# Fitting a minibinder to a bacterial non-heme chloroperoxidase

The binder covered a surface of bacterial non-heme chloroperoxidase where a β-strand runs between helices and loops. The starting 72-residue minibinder paired its first strand with that target strand, while its second strand and a helix rested on neighbouring side chains. All structures and outcomes described here are computed predictions, and none was measured in an experiment.

Target sequence: MRFSTAFARRADNRAQFFVDVPAGPFYGFNRPGATVHQGVIHNWWRQGMMGSAKAHYDGIKAFSETDQTEDLRAISVPTLVLHGEDDQIVPIADSAHKSIELLKNGTLKTYPGFSHGMLTVNADVLNADLLAFVRG

Starting binder sequence: MTIIAARDPEKNRVNLWFIDGGSRPYLDLAGRSPARKEGDAAIIEALRRFVAEYLADNSDIDRAIVIDLDLS

Structure prediction before any mutation:
């Protein structure tokens, strides 16, 4: 489901909005048995309250309306695609699986159980994989 | 999110591309784990910091981000 839907549900209470978004499917904290990282939620709230609501919504709209197909087809160098298999915001079939089909020299790595916010929650794993790729 | 990393064959450059990442909330919540001070951890920390600062200043998240790293 798109970001704009989740954000729009809470527009009349900004403080609660910035708590509810990271507590939901973005980080997988909504799953039964999930370990909820309160520090992540609190930091999300802090950053959101300091930023403008316009920037959050404009970013979502611009991204959703952009076609990356020609850019991806033009890439000929070795390219790594990473995506969490439990991404409830951008399903892997709608993004990474399509991206890998467009790349001339692509490699896809997926992560069972990783959410949309895997860069935050699973940073150690993502950092190690990115470093290995960068070093060759 | 989808992360796409394109590696320059000369090994001096990596292009990072993010799909469906909200510019501000993602950047502000990108890992702040204590970085190792040596070698590989420093490289990763530099990548994450550069990307976070770049995306915070730019709302166009559908373009490649060129990051030049000295890997020597």
């Amino acid at each position: 489901m798109r970001f704009s839907t989740a954000f729009a549900r809470r527009a009349d209470n900004r403080a609660q909005f910035f708590v509810d978004v990271p507590a939901g499917p973005f980080y997988g904290f909504n799953r039964p048995g999930a370990t909820v990282h309160q520090g992540v939620i609190h930091n999300w709230w802090r950053q959101g309250m300091m930023g403008s609501a316009k920037a959050h919504y404009d970013g979502i709209k611009a991204f959703s309306e952009t076609d990356q197909t020609e850019d991806l087809r033009a890439i000929s160098v070795p390219t790594l695609v990473l995506h969490g298999e439990d991404d409830q915001i951008v399903p892997i079939a709608d993004s990474a699986h399509k991206s890998i089909e467009l790349l001339k020299n692509g490699t896809l790595k997926t992560y069972p159980g990783f959410s949309h916010g895997m860069l935050t929650v699973n940073a150690d794993v993502l950092n190690a994989d990115l470093l290995a790729f960068v070093r060759g | 999110m989808t992360i796409i990393a394109a590696r320059d064959p000369e090994k001096n450059r990596v292009n990072l591309w993010f799909i469906d990442g909200g510019s501000r909330p993602y950047l502000d919540l990108a890992g702040r784990s204590p970085a190792r001070k040596e070698g590989d951890a420093a490289i990763i920390e530099a990548l994450r910091r550069f990307v976070a600062e770049y995306l915070a200043d730019n709302s166009d998240i559908d373009r490649a981000i060129v990051i030049d790293l000295d890997l020597s």

Each step made substitutions in the template, meaning the best binder so far, and was judged against it.

## 1. M1E

M1E was expected to reduce affinity. Binder M1 had hydrogen-bonded through its backbone to target H83, D87 and H116, and lay against H116 and L119. The glutamate variant could not be placed reliably, perhaps because a charge suits this partly hydrophobic spot poorly.

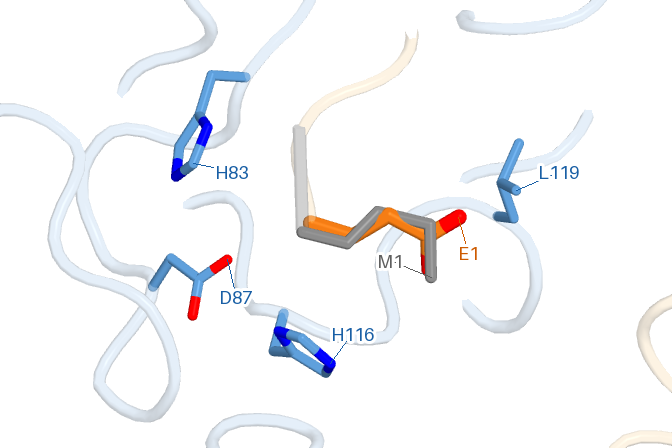
M1E beside target H83, D87, H116 and L119, with the old side chain gray, the new one orange and target residues blue. Only one of the repeated predictions is pictured each time, with dashes for its possible hydrogen bonds; the discussion ignores those that don't recur across predictions.

## 2. I4R

With I4R, the modelled interaction got weaker. Binder I4, in the first strand, had touched target V81, and with arginine the binding position became uncertain. A long, charged side chain probably made a poor neighbour for valine.

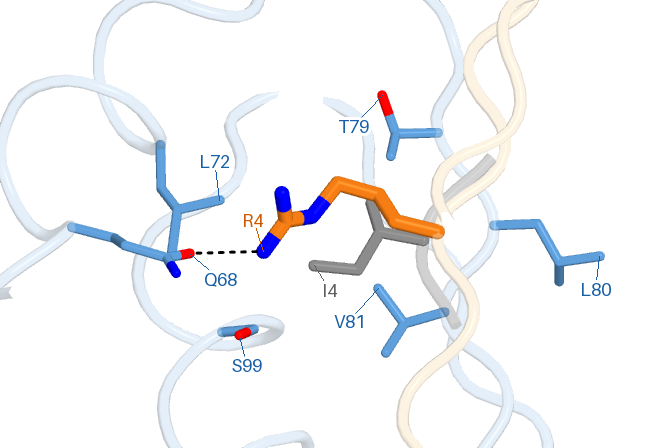
I4R near target L72, T79, L80 and V81.

## 3. T2N, A5L, A6E and D40E

Together, T2N, A5L, A6E and D40E were far inferior by the score. Binder T2 had hydrogen-bonded to target H83 and S95, the alanines had met target T79, L80 and F133, and binder D40 had formed a salt bridge with target R135. No dependable arrangement emerged. Larger side chains may have crowded the paired strand, but no substitution could be blamed individually.

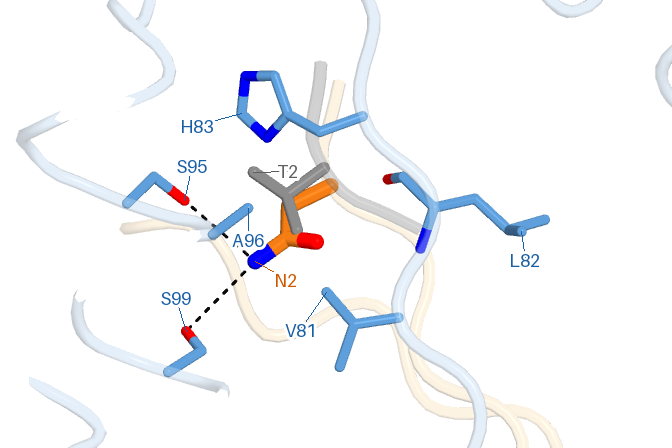
T2N beside target H83, S95 and A96.

## 4. I19L and L47Q

The pair I19L and L47Q was predicted to reduce affinity. Binder I19, in the second strand, had leaned on target F63, while binder L47, in the helix, grazed target V134. The variant's placement was unclear, so altered shape and added polarity both remained possible causes.

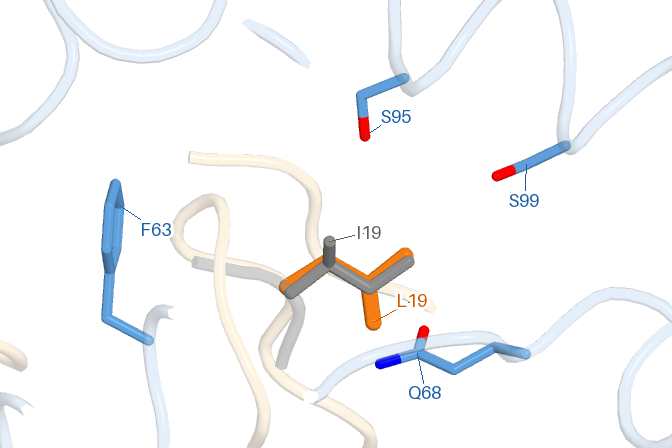
I19L near target F63 and Q68.

## 5. I3V, R7I, P25W and Y26L

Combining I3V, R7I, P25W and Y26L weakened the modelled interaction. Binder I3 had nestled among target L82, M118 and L119, and binder R7 had hydrogen-bonded to the backbone of target P78 and V134. Neither loop residue had a lasting contact. Trimming the strand's side chains may have cost packing, though there was no trustworthy complex to inspect.

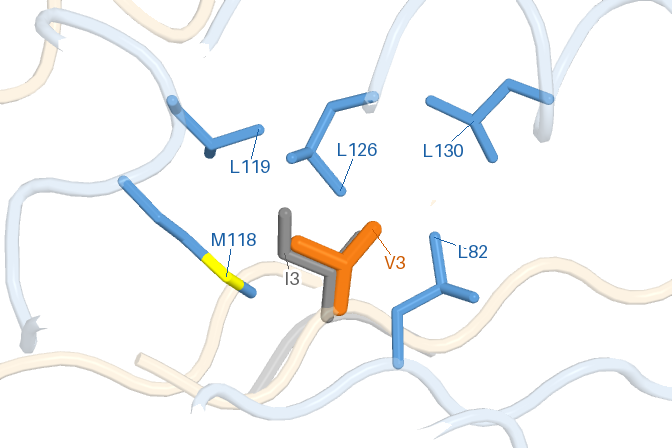
I3V among target L82, M118 and L119.

## 6. A5S

A5S was inferior by the score. Binder A5 had paired with the backbone of target L80 and sat against target F133. Serine left the docking unresolved, suggesting that even a small hydroxyl was unwelcome beside that aromatic ring.

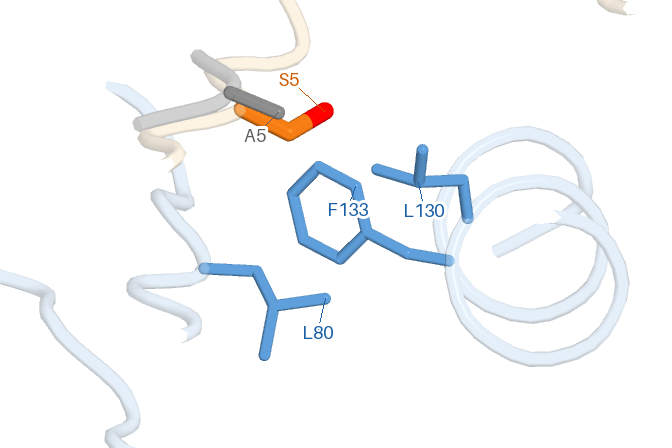
A5S beside target L80, L130 and F133.

## 7. M1Y

M1Y was expected to reduce affinity, so the starting design remained the template. Methionine had fitted against target H116 and L119, whereas the tyrosine variant found no convincing position. Since glutamate also fared worse, the site may prefer a flexible, nonpolar side chain.

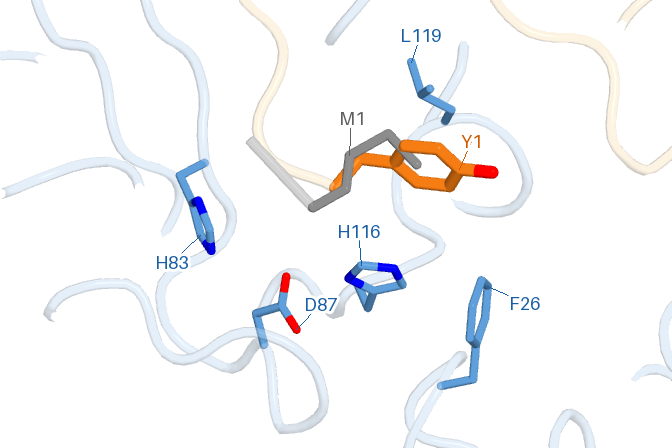
M1Y near target F26, H116 and L119.

## 8. L55Q

L55Q strengthened the modelled interaction and entered the template. In the binder's helix, leucine had made no consistent contact, while glutamine brushed target Y27, N43, Q47 and T120. The binder shifted, bringing its L27 against target D71 and its I43 against target V134. An amide plausibly suited these polar surroundings, although the benefit may have come from the repositioning.

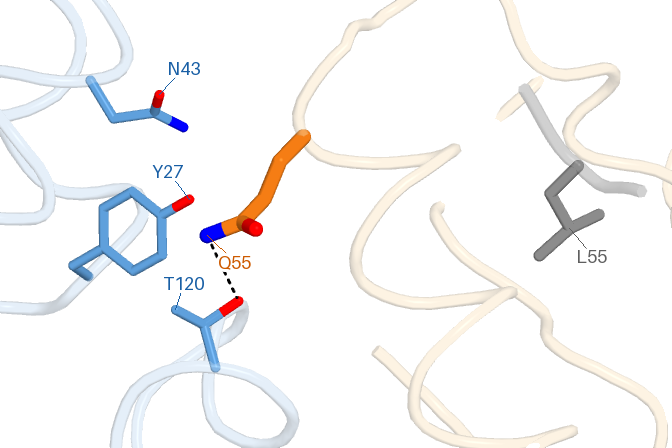
L55Q near target Y27, N43 and T120, with the old binder overlaid on the new pose.

## 9. P9R, Y26R, D57N and S59G

The set P9R, Y26R, D57N and S59G was expected to enhance affinity and was carried forward. Binder Y26 had lacked a stable partner, but R26 formed a salt bridge with target D71. Nearby, binder R24 gained contact with target F63, and binder P25 and L27 with target Q68. The other new residues touched the target only lightly. Charge pairing in this loop was a plausible explanation, but Y26R was never tested alone.

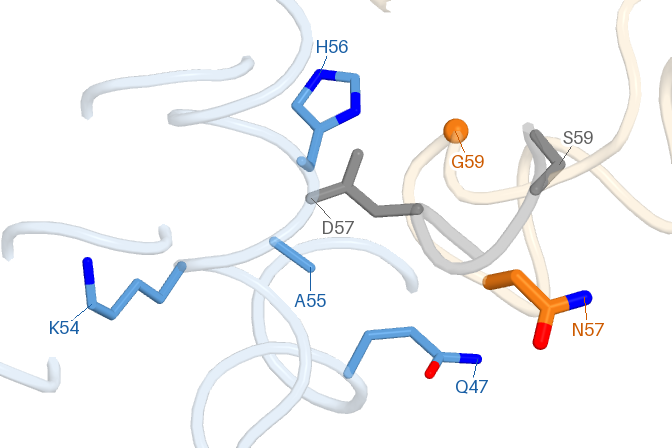
D57N and S59G near target Q47, K54, A55 and H56.

## 10. I3L and G21M

With I3L and G21M, the design was inferior by the score. Binder L3 kept the backbone bond to target L82 but traded target M118 and L119 for L130. Binder M21 reached target F3, where glycine had only skimmed other residues. The binder's 24–26 loop lost contacts with target F63, Q68 and D71, which may have outweighed the gains.

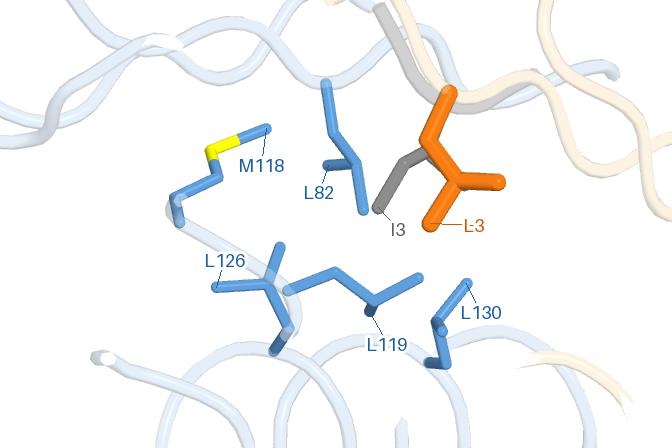
I3L among target L82, M118, L119 and L130.

## 11. S23G

S23G made the modelled interaction weaker. Neither residue steadily touched the target, yet binder R24 left target F63, binder L27 lost its backbone bond to target D71, and binder I44 left target N127. The effect seemed indirect, possibly because glycine loosened the loop.

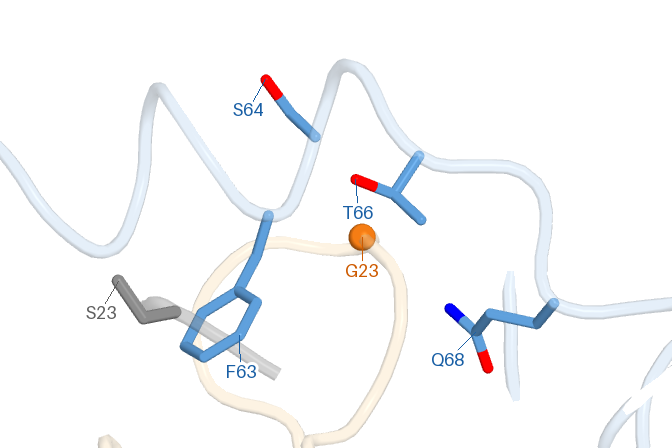
S23G near target F63, S64, T66 and Q68, with the old binder overlaid on the new pose.

## 12. G22L

G22L was predicted to reduce affinity. Leucine settled against target I60, which glycine had only grazed, and binder R24 gained a salt bridge with target D67. However, binder R26 lost its bridge to target D71, and binder P25 its hydrogen bond to target Q68. The loop apparently exchanged useful contacts for poorer ones.

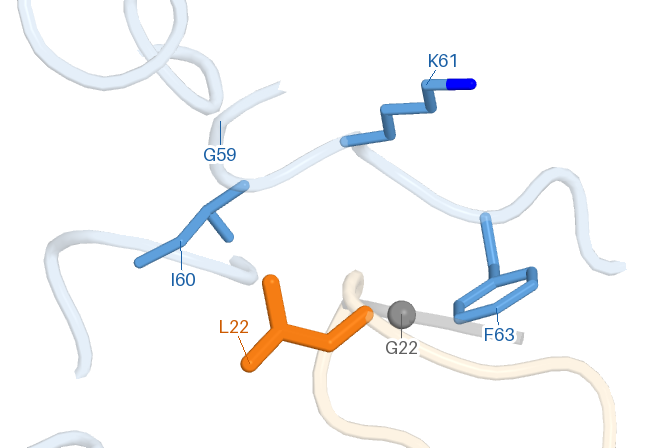
G22L beside target G59, I60, K61 and F63.

## 13. I4T and V51I

I4T with V51I was inferior by the score. Binder position 4 made only glancing contacts before and after. Binder V51 had met target L119 and T120, whereas isoleucine met only L119. The binder moved, and its I19 and R24 left target F63. Either a more polar strand or a bulkier helix could have caused the shift.

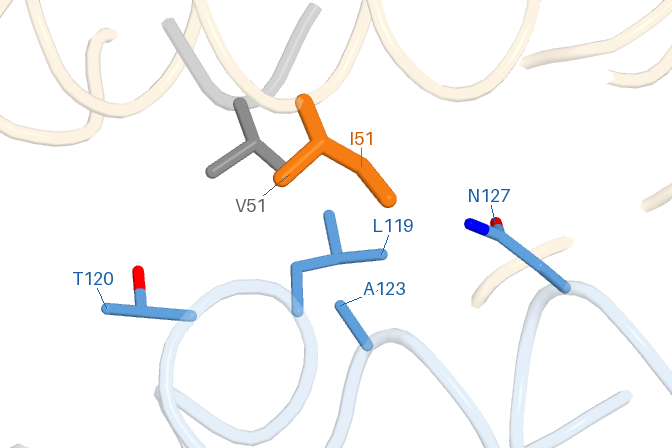
V51I near target L119, T120, A123 and N127.

## 14. D40E and V51A

D40E with V51A was superior by the score and became the template. Binder E40 kept the salt bridge to target R135 but no longer touched target L131, and A51 kept target L119 but not T120. Binder L47 gained target L119, while binder D20 and Y54 gained hydrogen bonds to target H116. Alanine may have let the helix settle differently, though the two substitutions were not separated.

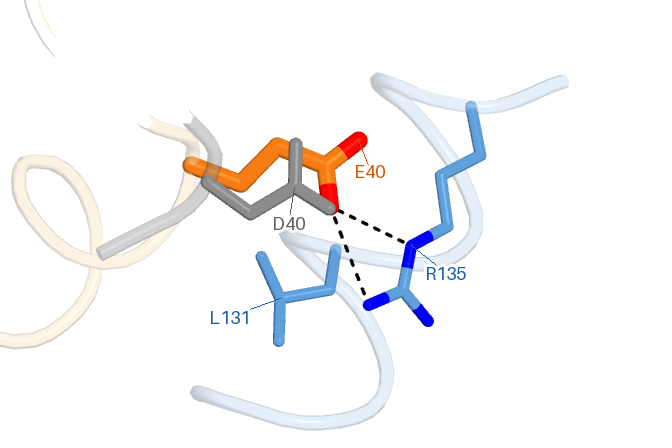
D40E beside target L131 and R135.

## 15. V14M, L29W, N58F and D60W

After V14M, L29W, N58F and D60W, the modelled interaction got much weaker. All the larger side chains found packing partners, including target F133 for M14, target I75 for W29 and target F26 for W60. But phenylalanine lost the hydrogen bonds that binder N58 had made to the backbone of target W44 and G48, and binder D20 lost its bond to target H116. Added bulk apparently did not repay these losses.

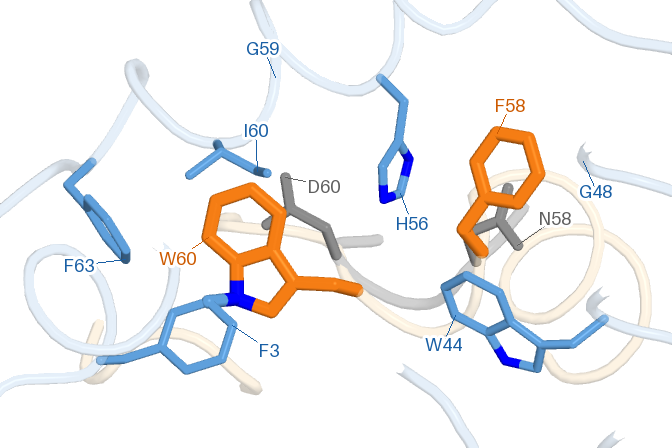
N58F and D60W near target F3, W44, G48, H56 and I60.

## 16. A6M, L47S, A51W and N58E

The combination A6M, L47S, A51W and N58E was expected to reduce affinity greatly. Binder M6 and W51 reached additional target residues, but S47 lost target L126, and E58 lost the bonds to target W44 and G48. The binder shifted, and its R26 bridge to target D71 broke. Unlike asparagine, a glutamate side chain normally cannot donate hydrogen bonds, which may explain part of the decline.

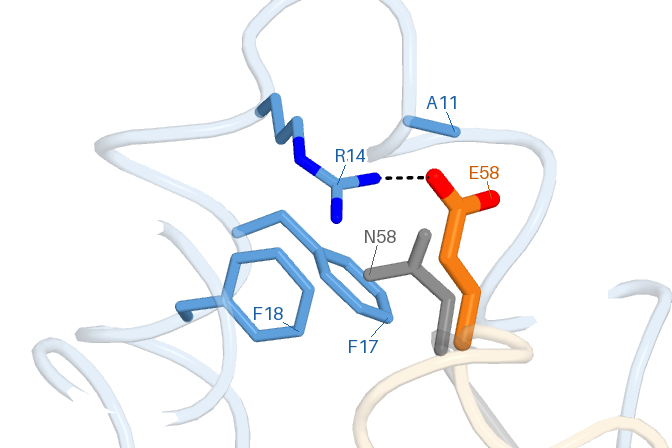
N58E near target R14, F17 and F18, with the old binder overlaid on the new pose.

## What this target wants from a binder

The best design came from step 14 and was far superior to the start by the score, with a confidently predicted interface. It carried P9R, Y26R, D40E, V51A, L55Q, D57N and S59G.

Final binder sequence: MTIIAARDREKNRVNLWFIDGGSRPRLDLAGRSPARKEGEAAIIEALRRFAAEYQANNGDIDRAIVIDLDLS

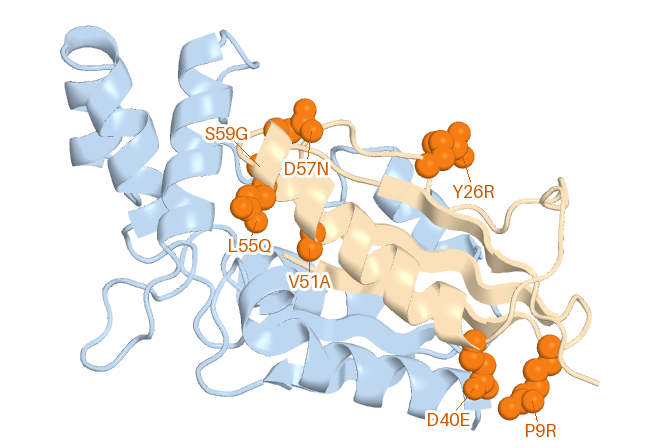
The final complex, with the target pale blue, the binder pale orange and side chains that differ from the start as orange spheres.

The predictions favored keeping the binder's first strand paired with target P78, L80 and L82. That segment had a flexible methionine at position 1, a hydrogen-bonding threonine at 2, isoleucines at 3 and 4, and a small, nonpolar alanine at 5. Charge at 1 or 4, tyrosine at 1 and serine at 5 were each disfavored alone.

On the binder's helix, they favored hydrophobic I43, I44 and L47 over the target patch of L119, L126, L130 and L131, with an acid at binder 40 facing target R135. A small residue at binder 51 and a polar one at 55 completed that face. In the binder's loops, R26 paired with target D71, and N58 bonded to the backbone of target W44 and G48. Of these helix and loop preferences, only glutamine at 55 was tested in isolation.

The predictions argued against disturbing binder G22 and S23, and against combinations that added bulk while sacrificing hydrogen bonds or salt bridges.